# Side-chain swaps in an antibody Fv against ferredoxin

This site on ferredoxin mixes acidic, basic and aromatic side chains across helices and loops. Covering such a surface is a problem of compensation, because every polar group that loses its water needs a suitable partner in return.

Target sequence: MSVKLQPNMMQNAYDIKICEDYWAYDNESYYIAHVETVCEKYKISPQLLFETIGECFAYLDDVRCEYCGYVCPLQIPADIPYMRSKDSWCCEVCEHAVWREHNHR

Starting Fv: VH: QVQLVQSGAEVKKPGASVKVSCKASGYDITEKRINWMRQAPGQGLEWMGWISAKKGEEKYADKFQGRVTFTLDTSISTAYMELSRLRSDDTAVYYCARSHPTDYGFYYWGQGTLVTVSS VL: DVVMTQSPLSLPVTLGQPASISCRSSQSLLEHPPRKDLHWYLQKPGQSPQLLINKVSKRASGVPDRFSGSGSGTDFTLKISRVEAEDVGVYYCMQDLYSPYTFGQGTKLEIK

This is the structural model for those sequences.
């Protein structure tokens, strides 16, 4: 149900907390306002925020590629309700293979 | 190959109900949502909602909430749409449709079912 | 509800000439992050709709490469590079990002 985080082994507890707060976006406000809120809380620039969260792999393990079972990687918190609203998900690798086969039949 | 075959045309009086069937073949009907649309004569398409066997869930457009019911009989691979308290402006062709395996647009459509509501 | 507005509603075209159909949404469909939940359908006379363009620009199976889709945000376009007789029908855009899913009013393409 919740976002899973796999931090880089070099990240400290402060960096992990930043990642947790970034990914705790409620999807009720605009994304840019959420970014500003996190930056203000930790007194960091947006550049530093995105460097910090970029070292942490975020994913859903309850949304899986229907062909290979790979977990659903997330780029931003708004991906969470978006991916859960869809009937199913197919990862890029499987999508390419399935679309090529389907379109060339 | 995926195919959706709908029940035949219906003529109904105002206040009655109609139940349209949509039989799926070529895939497991529980794998994807079945969407329902309608199209009044000479008019555009209108989404009514969907049913998902996978999670036992339905979604209805607010306009139809309380008048439409989607059901599914997986033993015969058939989805149903029942619309109650029919009015003359419910006269339309009703469609079932399903998405592509890797995408979300409606790739497979039934042939449509004309429902005529007249006194 | 997201209103999808198509232009033109009637499109007479000479065979072999290009055609362009516009679709505008009342809310952005490609805010942050970009979403591609905009699709195009063709309903030929007497037939069910058929998926033509998926996710803004991806042609459905069997759709000729003379069809292309583009756009972002609120403005989307379907183009036909050379209109053929088999292209006659009504074209619809549809969004499925926001519930309820909504269609444009349709653009009737005719050969003049």
């Amino acid at each position: 149900m919740s976002v899973k985080l796999q931090p880089n082994m070099m990240q400290n507890a402060y960096d992990i907390k930043i990642c947790e707060d970034y990914w705790a976006y409620d999807n009720e406000s605009y994304y840019i306002a959420h970014v500003e809120t996190v930056c203000e809380k930790y007194k960091i620039s947006p550049q530093l925020l995105f460097e910090t969260i970029g070292e942490c792999f975020a994913y859903l393990d309850d949304v899986r590629c229907e062909y290979c079972g790979y977990v659903c990687p997330l780029q931003i918190p708004a991906d969470i309700p978006y991916m859960r609203s869809k009937d199913s998900w197919c990862c890029e690798v499987c999508e390419h293979a399935v679309w090529r086969e389907h379109n060339h039949r | 190959q995926v195919q959706l075959v709908q029940s035949g045309a219906e003529v109904k009086k105002p206040g009655a109900s109609v139940k349209v069937s949509c039989k799926a073949s070529g895939y497991d009907i529980t794998e994807k949502r079945i969407n329902w649309m309608r199209q009044a004569p000479g008019q555009g398409l209108e989404w009514m909602g969907w049913i998902s066997a996978k999670k036992g869930e339905e979604k209805y457009a607010d306009k139809f909430q309380g008048r439409v019911t989607f059901t599914l009989d997986t033993s015969i691979s058939t989805a149903y749409m029942e619309l109650s308290r029919l009015r003359s402006d419910d006269t339309a062709v009703y469609y079932c449709a399903r998405s592509h395996p890797t995408d979300y647009g409606f790739y497979y459509w039934g042939q449509g079912t004309l429902v005529t509501v007249s006194s | 509800d997201v209103v999808m507005t198509q232009s033109p509603l009637s499109l007479p075209v000479t065979l072999g000439q290009p055609a362009s159909i516009s679709c505008r949404s009342s809310q952005s469909l490609l805010e942050h992050p970009p979403r591609k939940d905009l699709h195009w359908y063709l309903q030929k006379p007497g037939q069910s709709p058929q998926l033509l363009i998926n996710k803004v620009s991806k042609r459905a199976s069997g759709v000729p490469d003379r069809f292309s889709g583009s756009g972002s945000g609120t403005d989307f376009t379907l183009k036909i590079s050379r209109v053929e007789a088999e292209d006659v029908g009504v074209y619809y855009c549809m969004q499925d990002l926001y519930s309820p899913y909504t269609f444009g009013q349709g653009t009737k393409l005719e050969i003049k």

All structures and outcomes here were computed by prediction, and none was measured. HC and LC mark the binder's heavy and light chains, numbered sequentially along each chain. Each variant was built on, and compared with, the best design up to that point, called the baseline. The starting Fv could not be placed reliably on the target.

## 1. HC P101→F / LC P33→R

The predicted effect of HC P101→F / LC P33→R was to strengthen binding. A defined complex emerged, with HC F101 in CDR-H3 lying against target E66 and Y67. LC R33, in CDR-L1, formed a salt bridge with target D79, hydrogen-bonded to Q75 and rested against Q75 and I76. Neither swap could be credited alone, and both entered the baseline.

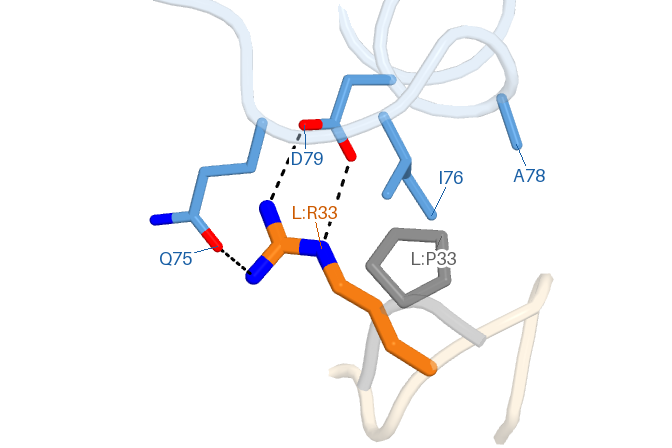
LC P33→R beside target Q75, I76, A78 and D79, with the old side chain gray, the new one orange and target residues blue. Dashes in these pictures mark polar contacts in a single prediction; the text counts only contacts that most of the models share.

## 2. LC R35→F

Modelled binding after LC R35→F was weaker. This CDR-L1 arginine had both leaned on target Y82 and paired with D79. Phenylalanine kept the tyrosine contact but had no charge to offer the carboxylate, which probably accounted for the decline. LC K58 and S61 also lost packing against target E95 and H102, respectively. The arginine stayed.

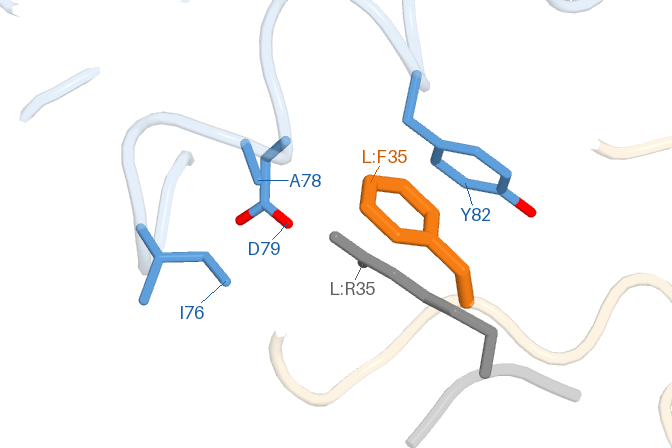
LC R35→F with target I76, A78, D79 and Y82.

## 3. HC R33→H / LC D37→T

With HC R33→H / LC D37→T built in, the Fv was predicted to be a far looser partner. In CDR-H1, HC R33 had hydrogen-bonded to the backbone of target S85 and, through its own backbone, to D87. In CDR-L1, LC D37 had a hydrogen bond to target Y82 and a salt bridge to K86. Histidine lacks arginine's reach and threonine lacks aspartate's charge, but the variant had no reliable placement to inspect. It was dropped.

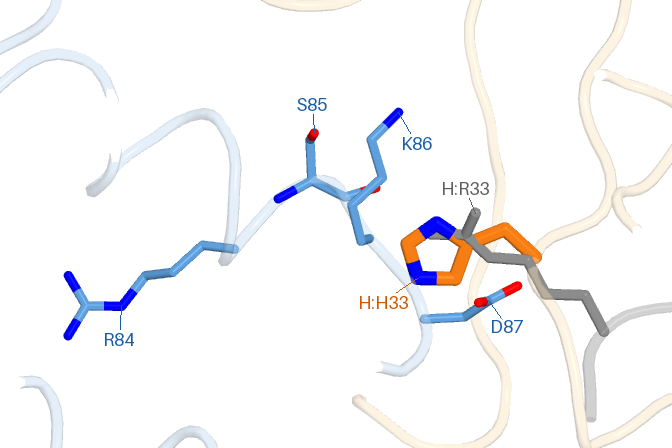
HC R33→H with target R84, S85, K86 and D87.

## 4. HC R33→F / LC E31→P

For HC R33→F / LC E31→P, the computed binding outlook was strongly negative. No trustworthy complex formed. Phenylalanine's side chain could not donate arginine's hydrogen bond to target S85. LC E31 had only grazed target I76, A78 and Y82, although proline might have distorted CDR-L1. Either swap could have been responsible, and neither was kept.

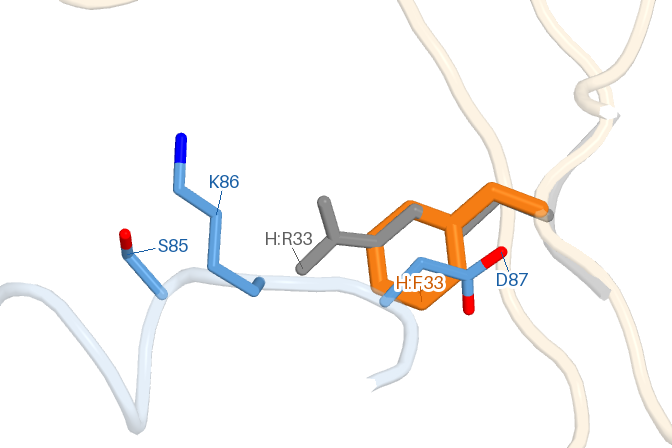
HC R33→F, overlaid on the earlier design's pose, with target S85, K86 and D87.

## 5. LC K55→D

What LC K55→D did to predicted binding was weaken it. The CDR-L2 lysine had formed a salt bridge with target E95, whereas aspartate, sharing that residue's charge, found no lasting partner. The Fv moved: HC F101 traded its packing against target E66 and Y67 for H102 and a backbone hydrogen bond to Y67. The new contacts apparently did not repay the lost ion pair, so the baseline stood.

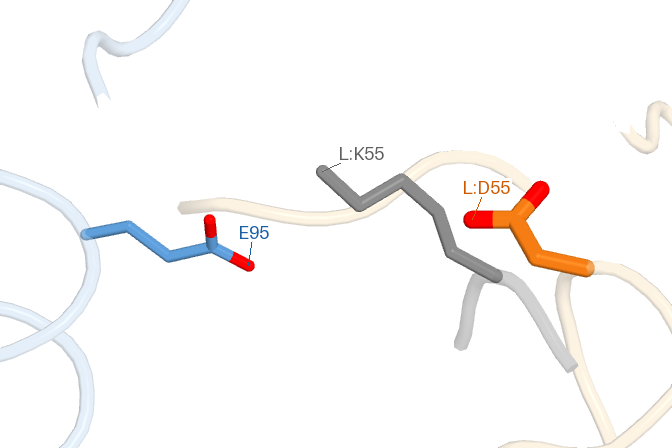
LC K55→D with target E95.

## 6. LC R35→I / LC D37→K

Binding after LC R35→I / LC D37→K was predicted to be much weaker. Isoleucine could not replace the salt bridge to target D79, and lysine put a positive charge where aspartate had paired with target K86. Losing both ion pairs around target Y82 was a plausible cause, though the variant's position was too uncertain to confirm it. Both swaps were discarded.

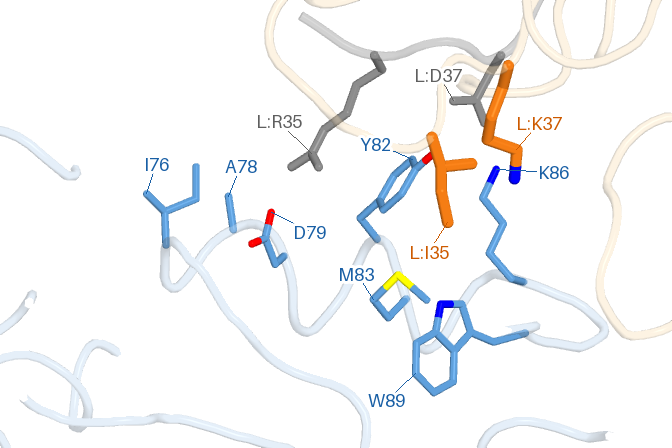
LC R35→I / LC D37→K, overlaid on the earlier design's pose, with target residues including D79, Y82 and K86.

## 7. LC D37→E / LC K55→N

Given LC D37→E / LC K55→N, the target was expected to find the Fv a much looser partner. No dependable arrangement was obtained. Glutamate kept the charge, but its extra methylene may have spoiled the fit to target Y82 and K86. Neutral asparagine, meanwhile, could not form the salt bridge to target E95. The two effects were inseparable, and the baseline held.

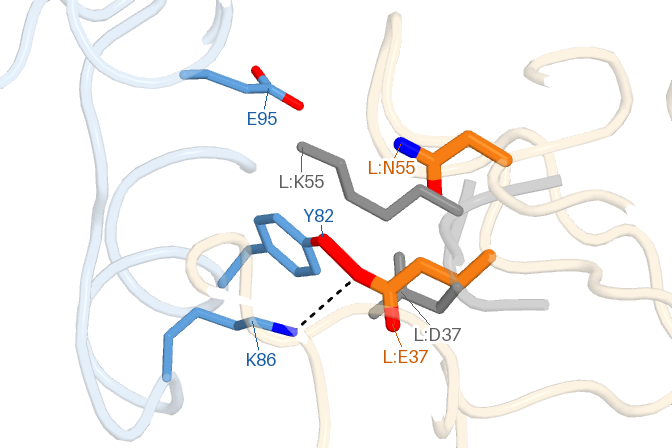
LC D37→E / LC K55→N with target Y82, K86 and E95.

## 8. HC T102→G / LC R59→W

The predicted binding outlook for HC T102→G / LC R59→W was positive. Threonine had touched target Y67 and V98, while glycine instead hydrogen-bonded through its backbone to target E66 and S88. Removing the side chain may have let CDR-H3 settle closer, since HC F101 gained target E95 and V98, and HC D103 gained target K86.

In CDR-L2, LC R59 had only brushed target W99, and the tryptophan lay against target H102. LC K58 lost its salt bridge to target E95. Both swaps were carried forward, their separate shares unknown.

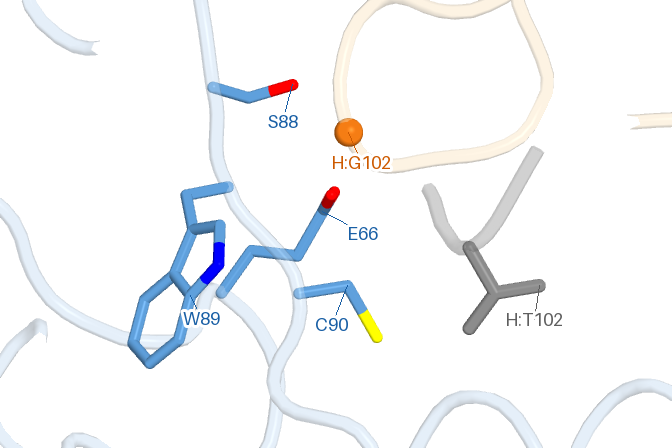
HC T102→G with target E66, S88, W89 and C90, the old binder overlaid on the new pose.

## 9. LC R33→G / LC K55→H

The modelled effect of LC R33→G / LC K55→H was to weaken binding. The salt bridges to target D79 and E95 both disappeared, leaving glycine in faint contact with target Q75 and histidine with E95. Histidine, shorter than lysine and mostly neutral, was probably a poor substitute. HC Y104 also lost its hold on target Y82 and K86. The pair was not retained.

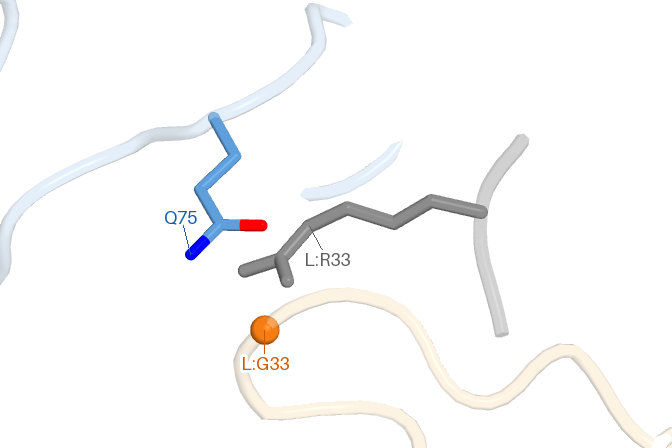
LC R33→G with target Q75, the old binder overlaid on the new pose.

## 10. HC F101→P

Computed binding after HC F101→P was stronger. Proline, the starting residue, kept phenylalanine's contacts with target C90, E95, V98 and W99 but gave up Y67. That tyrosine now hydrogen-bonded to HC H100, and HC K32 gained packing against target S88. A compact, rigid ring may have suited the loop once glycine sat next to it. This variant became the baseline.

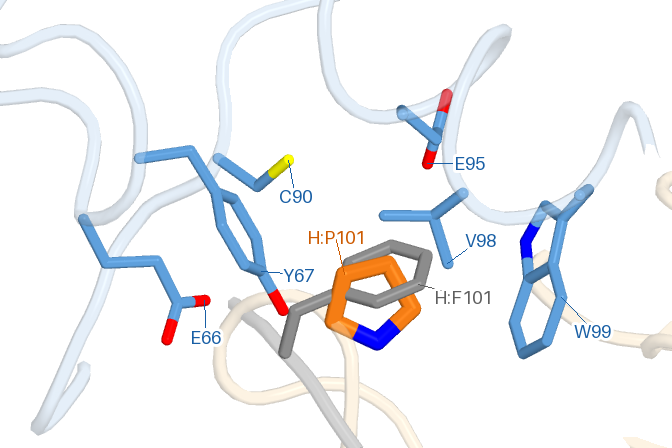
HC F101→P with target E66, Y67, C90, E95, V98 and W99.

## 11. LC R35→W / LC D37→Y

Carrying LC R35→W / LC D37→Y, the Fv was modelled as a far looser partner. Tryptophan made no consistent contact, and tyrosine merely rested against target Y82. The salt bridges to target D79 and K86 were gone, as were the hydrogen bonds that target Y82 had made with LC D37 and HC Y104. Aromatic bulk seemed unable to replace this polar network, and the baseline was kept.

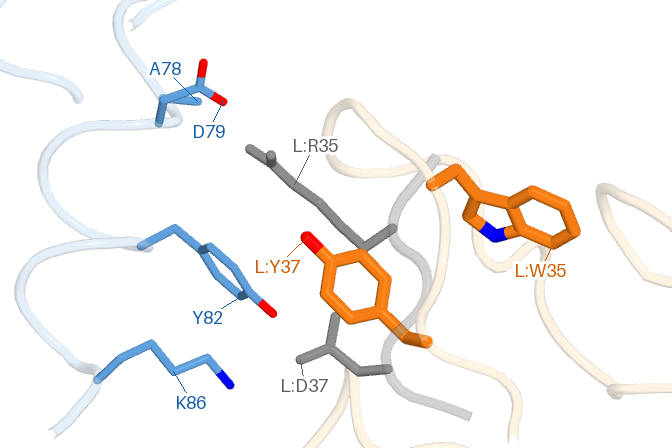
LC R35→W / LC D37→Y with target A78, D79, Y82 and K86.

## 12. LC R33→E / LC N54→L

For LC R33→E / LC N54→L, the expected effect on binding was negative. Glutamate abandoned arginine's contacts with target Q75, I76 and D79 and ended up near target E92 and E95, where like charges would repel. In the framework, leucine lay against target W99 just as asparagine had. The charge reversal was thus the likelier cause, although it was not isolated. Neither swap was adopted.

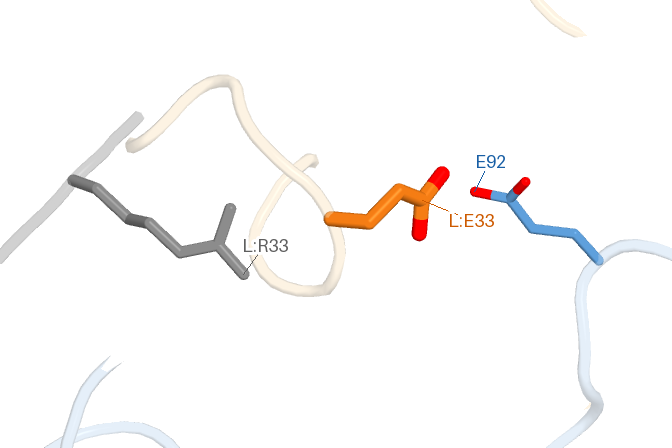
LC R33→E with target E92, the old binder overlaid on the new pose.

## 13. HC G102→S

What HC G102→S did to predicted binding was weaken it greatly. Serine touched target C90, but the backbone hydrogen bonds to target E66 and S88 vanished, and HC H100 lost its bond to target Y67. Threonine had lacked those backbone bonds too, suggesting that even a small side chain obstructed the approach or disfavored the required loop shape. Glycine remained.

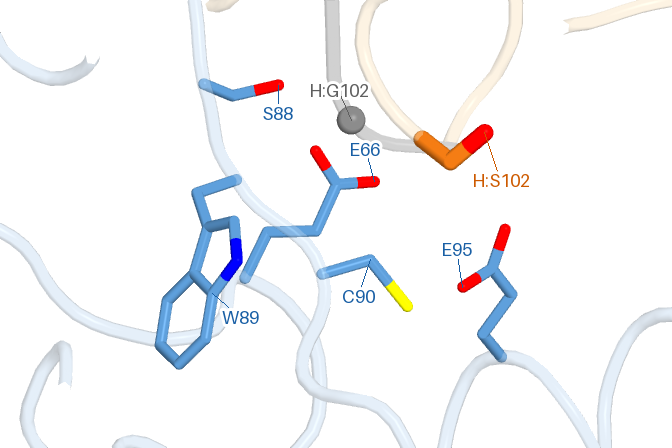
HC G102→S with target E66, S88, W89, C90 and E95.

## 14. HC D103→R

Modelled binding after HC D103→R was far weaker. The CDR-H3 aspartate had nestled against target K86 and D87 and hydrogen-bonded to the latter's backbone. Arginine only skimmed target V98, and the Fv changed position, losing the bond from HC K55 to the target R84 backbone. A long cation probably fitted poorly beside target K86. The swap was rejected.

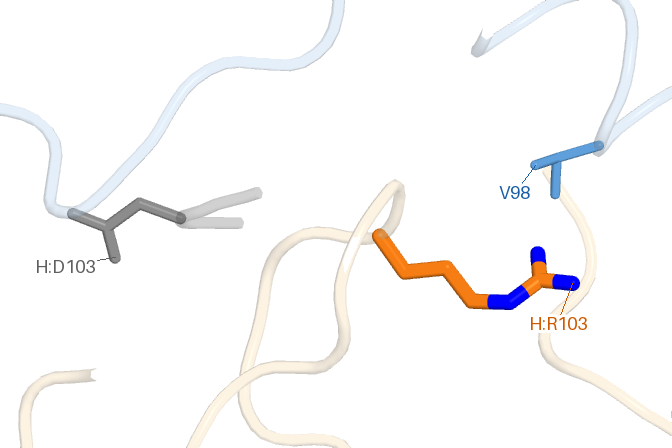
HC D103→R with target V98, the old binder overlaid on the new pose.

## 15. HC S99→T

With HC S99→T introduced, the Fv was predicted to be an essentially unchanged partner. Neither residue engaged the target persistently from this CDR-H3 position, so the added methyl group seemingly had little to affect. The baseline kept serine.

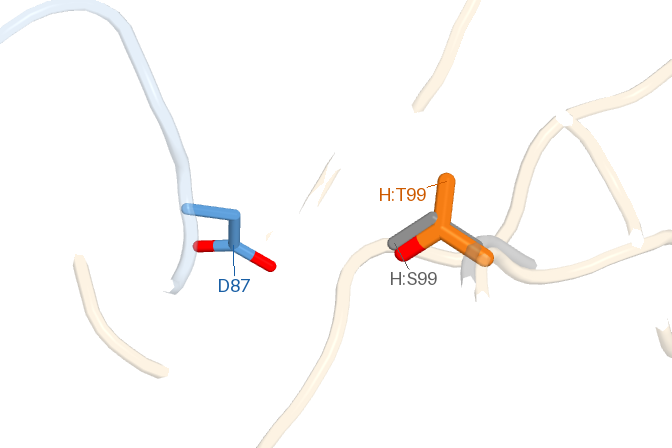
HC S99→T with target D87.

## 16. LC R33→S

The computed binding outlook for LC R33→S was negative. Serine scarcely reached target Q75, forfeiting the hydrogen bond there, the contact with I76 and the salt bridge to D79. Gains elsewhere, including a salt bridge from HC R33 to target D87, did not compensate. In line with the glycine and glutamate variants, this single swap suggested a need for length and positive charge. Arginine was retained.

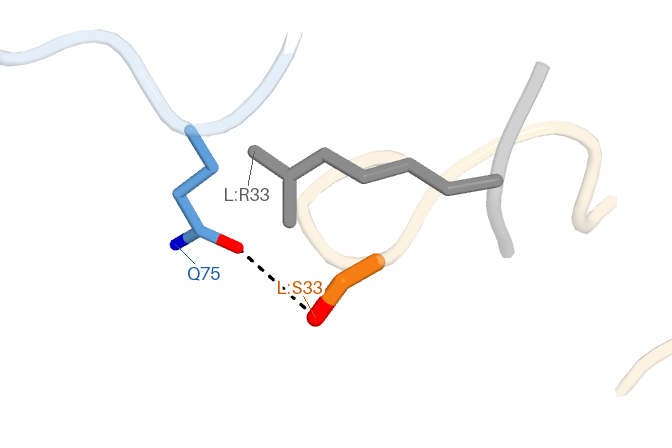
LC R33→S with target Q75, the old binder overlaid on the new pose.

## The resulting design and the target's preferences

The best design was variant 10, which differed from the start by HC T102→G / LC P33→R / LC R59→W. It was predicted to bind far better than the starting Fv, with moderate confidence in the modelled interface.

Final Fv: VH: QVQLVQSGAEVKKPGASVKVSCKASGYDITEKRINWMRQAPGQGLEWMGWISAKKGEEKYADKFQGRVTFTLDTSISTAYMELSRLRSDDTAVYYCARSHPGDYGFYYWGQGTLVTVSS VL: DVVMTQSPLSLPVTLGQPASISCRSSQSLLEHRPRKDLHWYLQKPGQSPQLLINKVSKWASGVPDRFSGSGSGTDFTLKISRVEAEDVGVYYCMQDLYSPYTFGQGTKLEIK

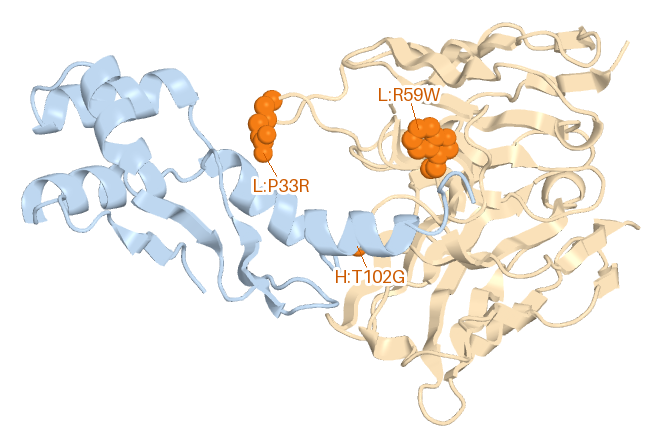
The whole final complex, with the target pale blue, the binder pale orange and side chains that differ from the start as orange spheres.

On the light chain, the predictions favored matched charges: arginines at LC 33 and 35 for target D79, aspartate at LC 37 for target K86 and Y82, and lysine at LC 55 for target E95. Packing centered on two target aromatics. Target Y82 was surrounded by CDR-L1, LC L97 and HC Y104, while target W99 met HC H100, P101 and Y107 along with LC L51, N54, A60 and S61. Tryptophan at LC 59 was never tested alone and was not among the final contacts.

In CDR-H3, the predictions favored compact residues: proline at HC 101 against target C90, E95, V98 and W99, glycine at HC 102 for backbone bonds to target E66 and S88, and aspartate at HC 103 beside target K86 and D87. In CDR-H1, HC R33 held target S85 and D87, though it was only ever replaced in paired swaps.

The predictions argued against reversing or removing the paired charges, exchanging salt bridges for aromatic or aliphatic bulk, and adding even a small side chain at HC 102.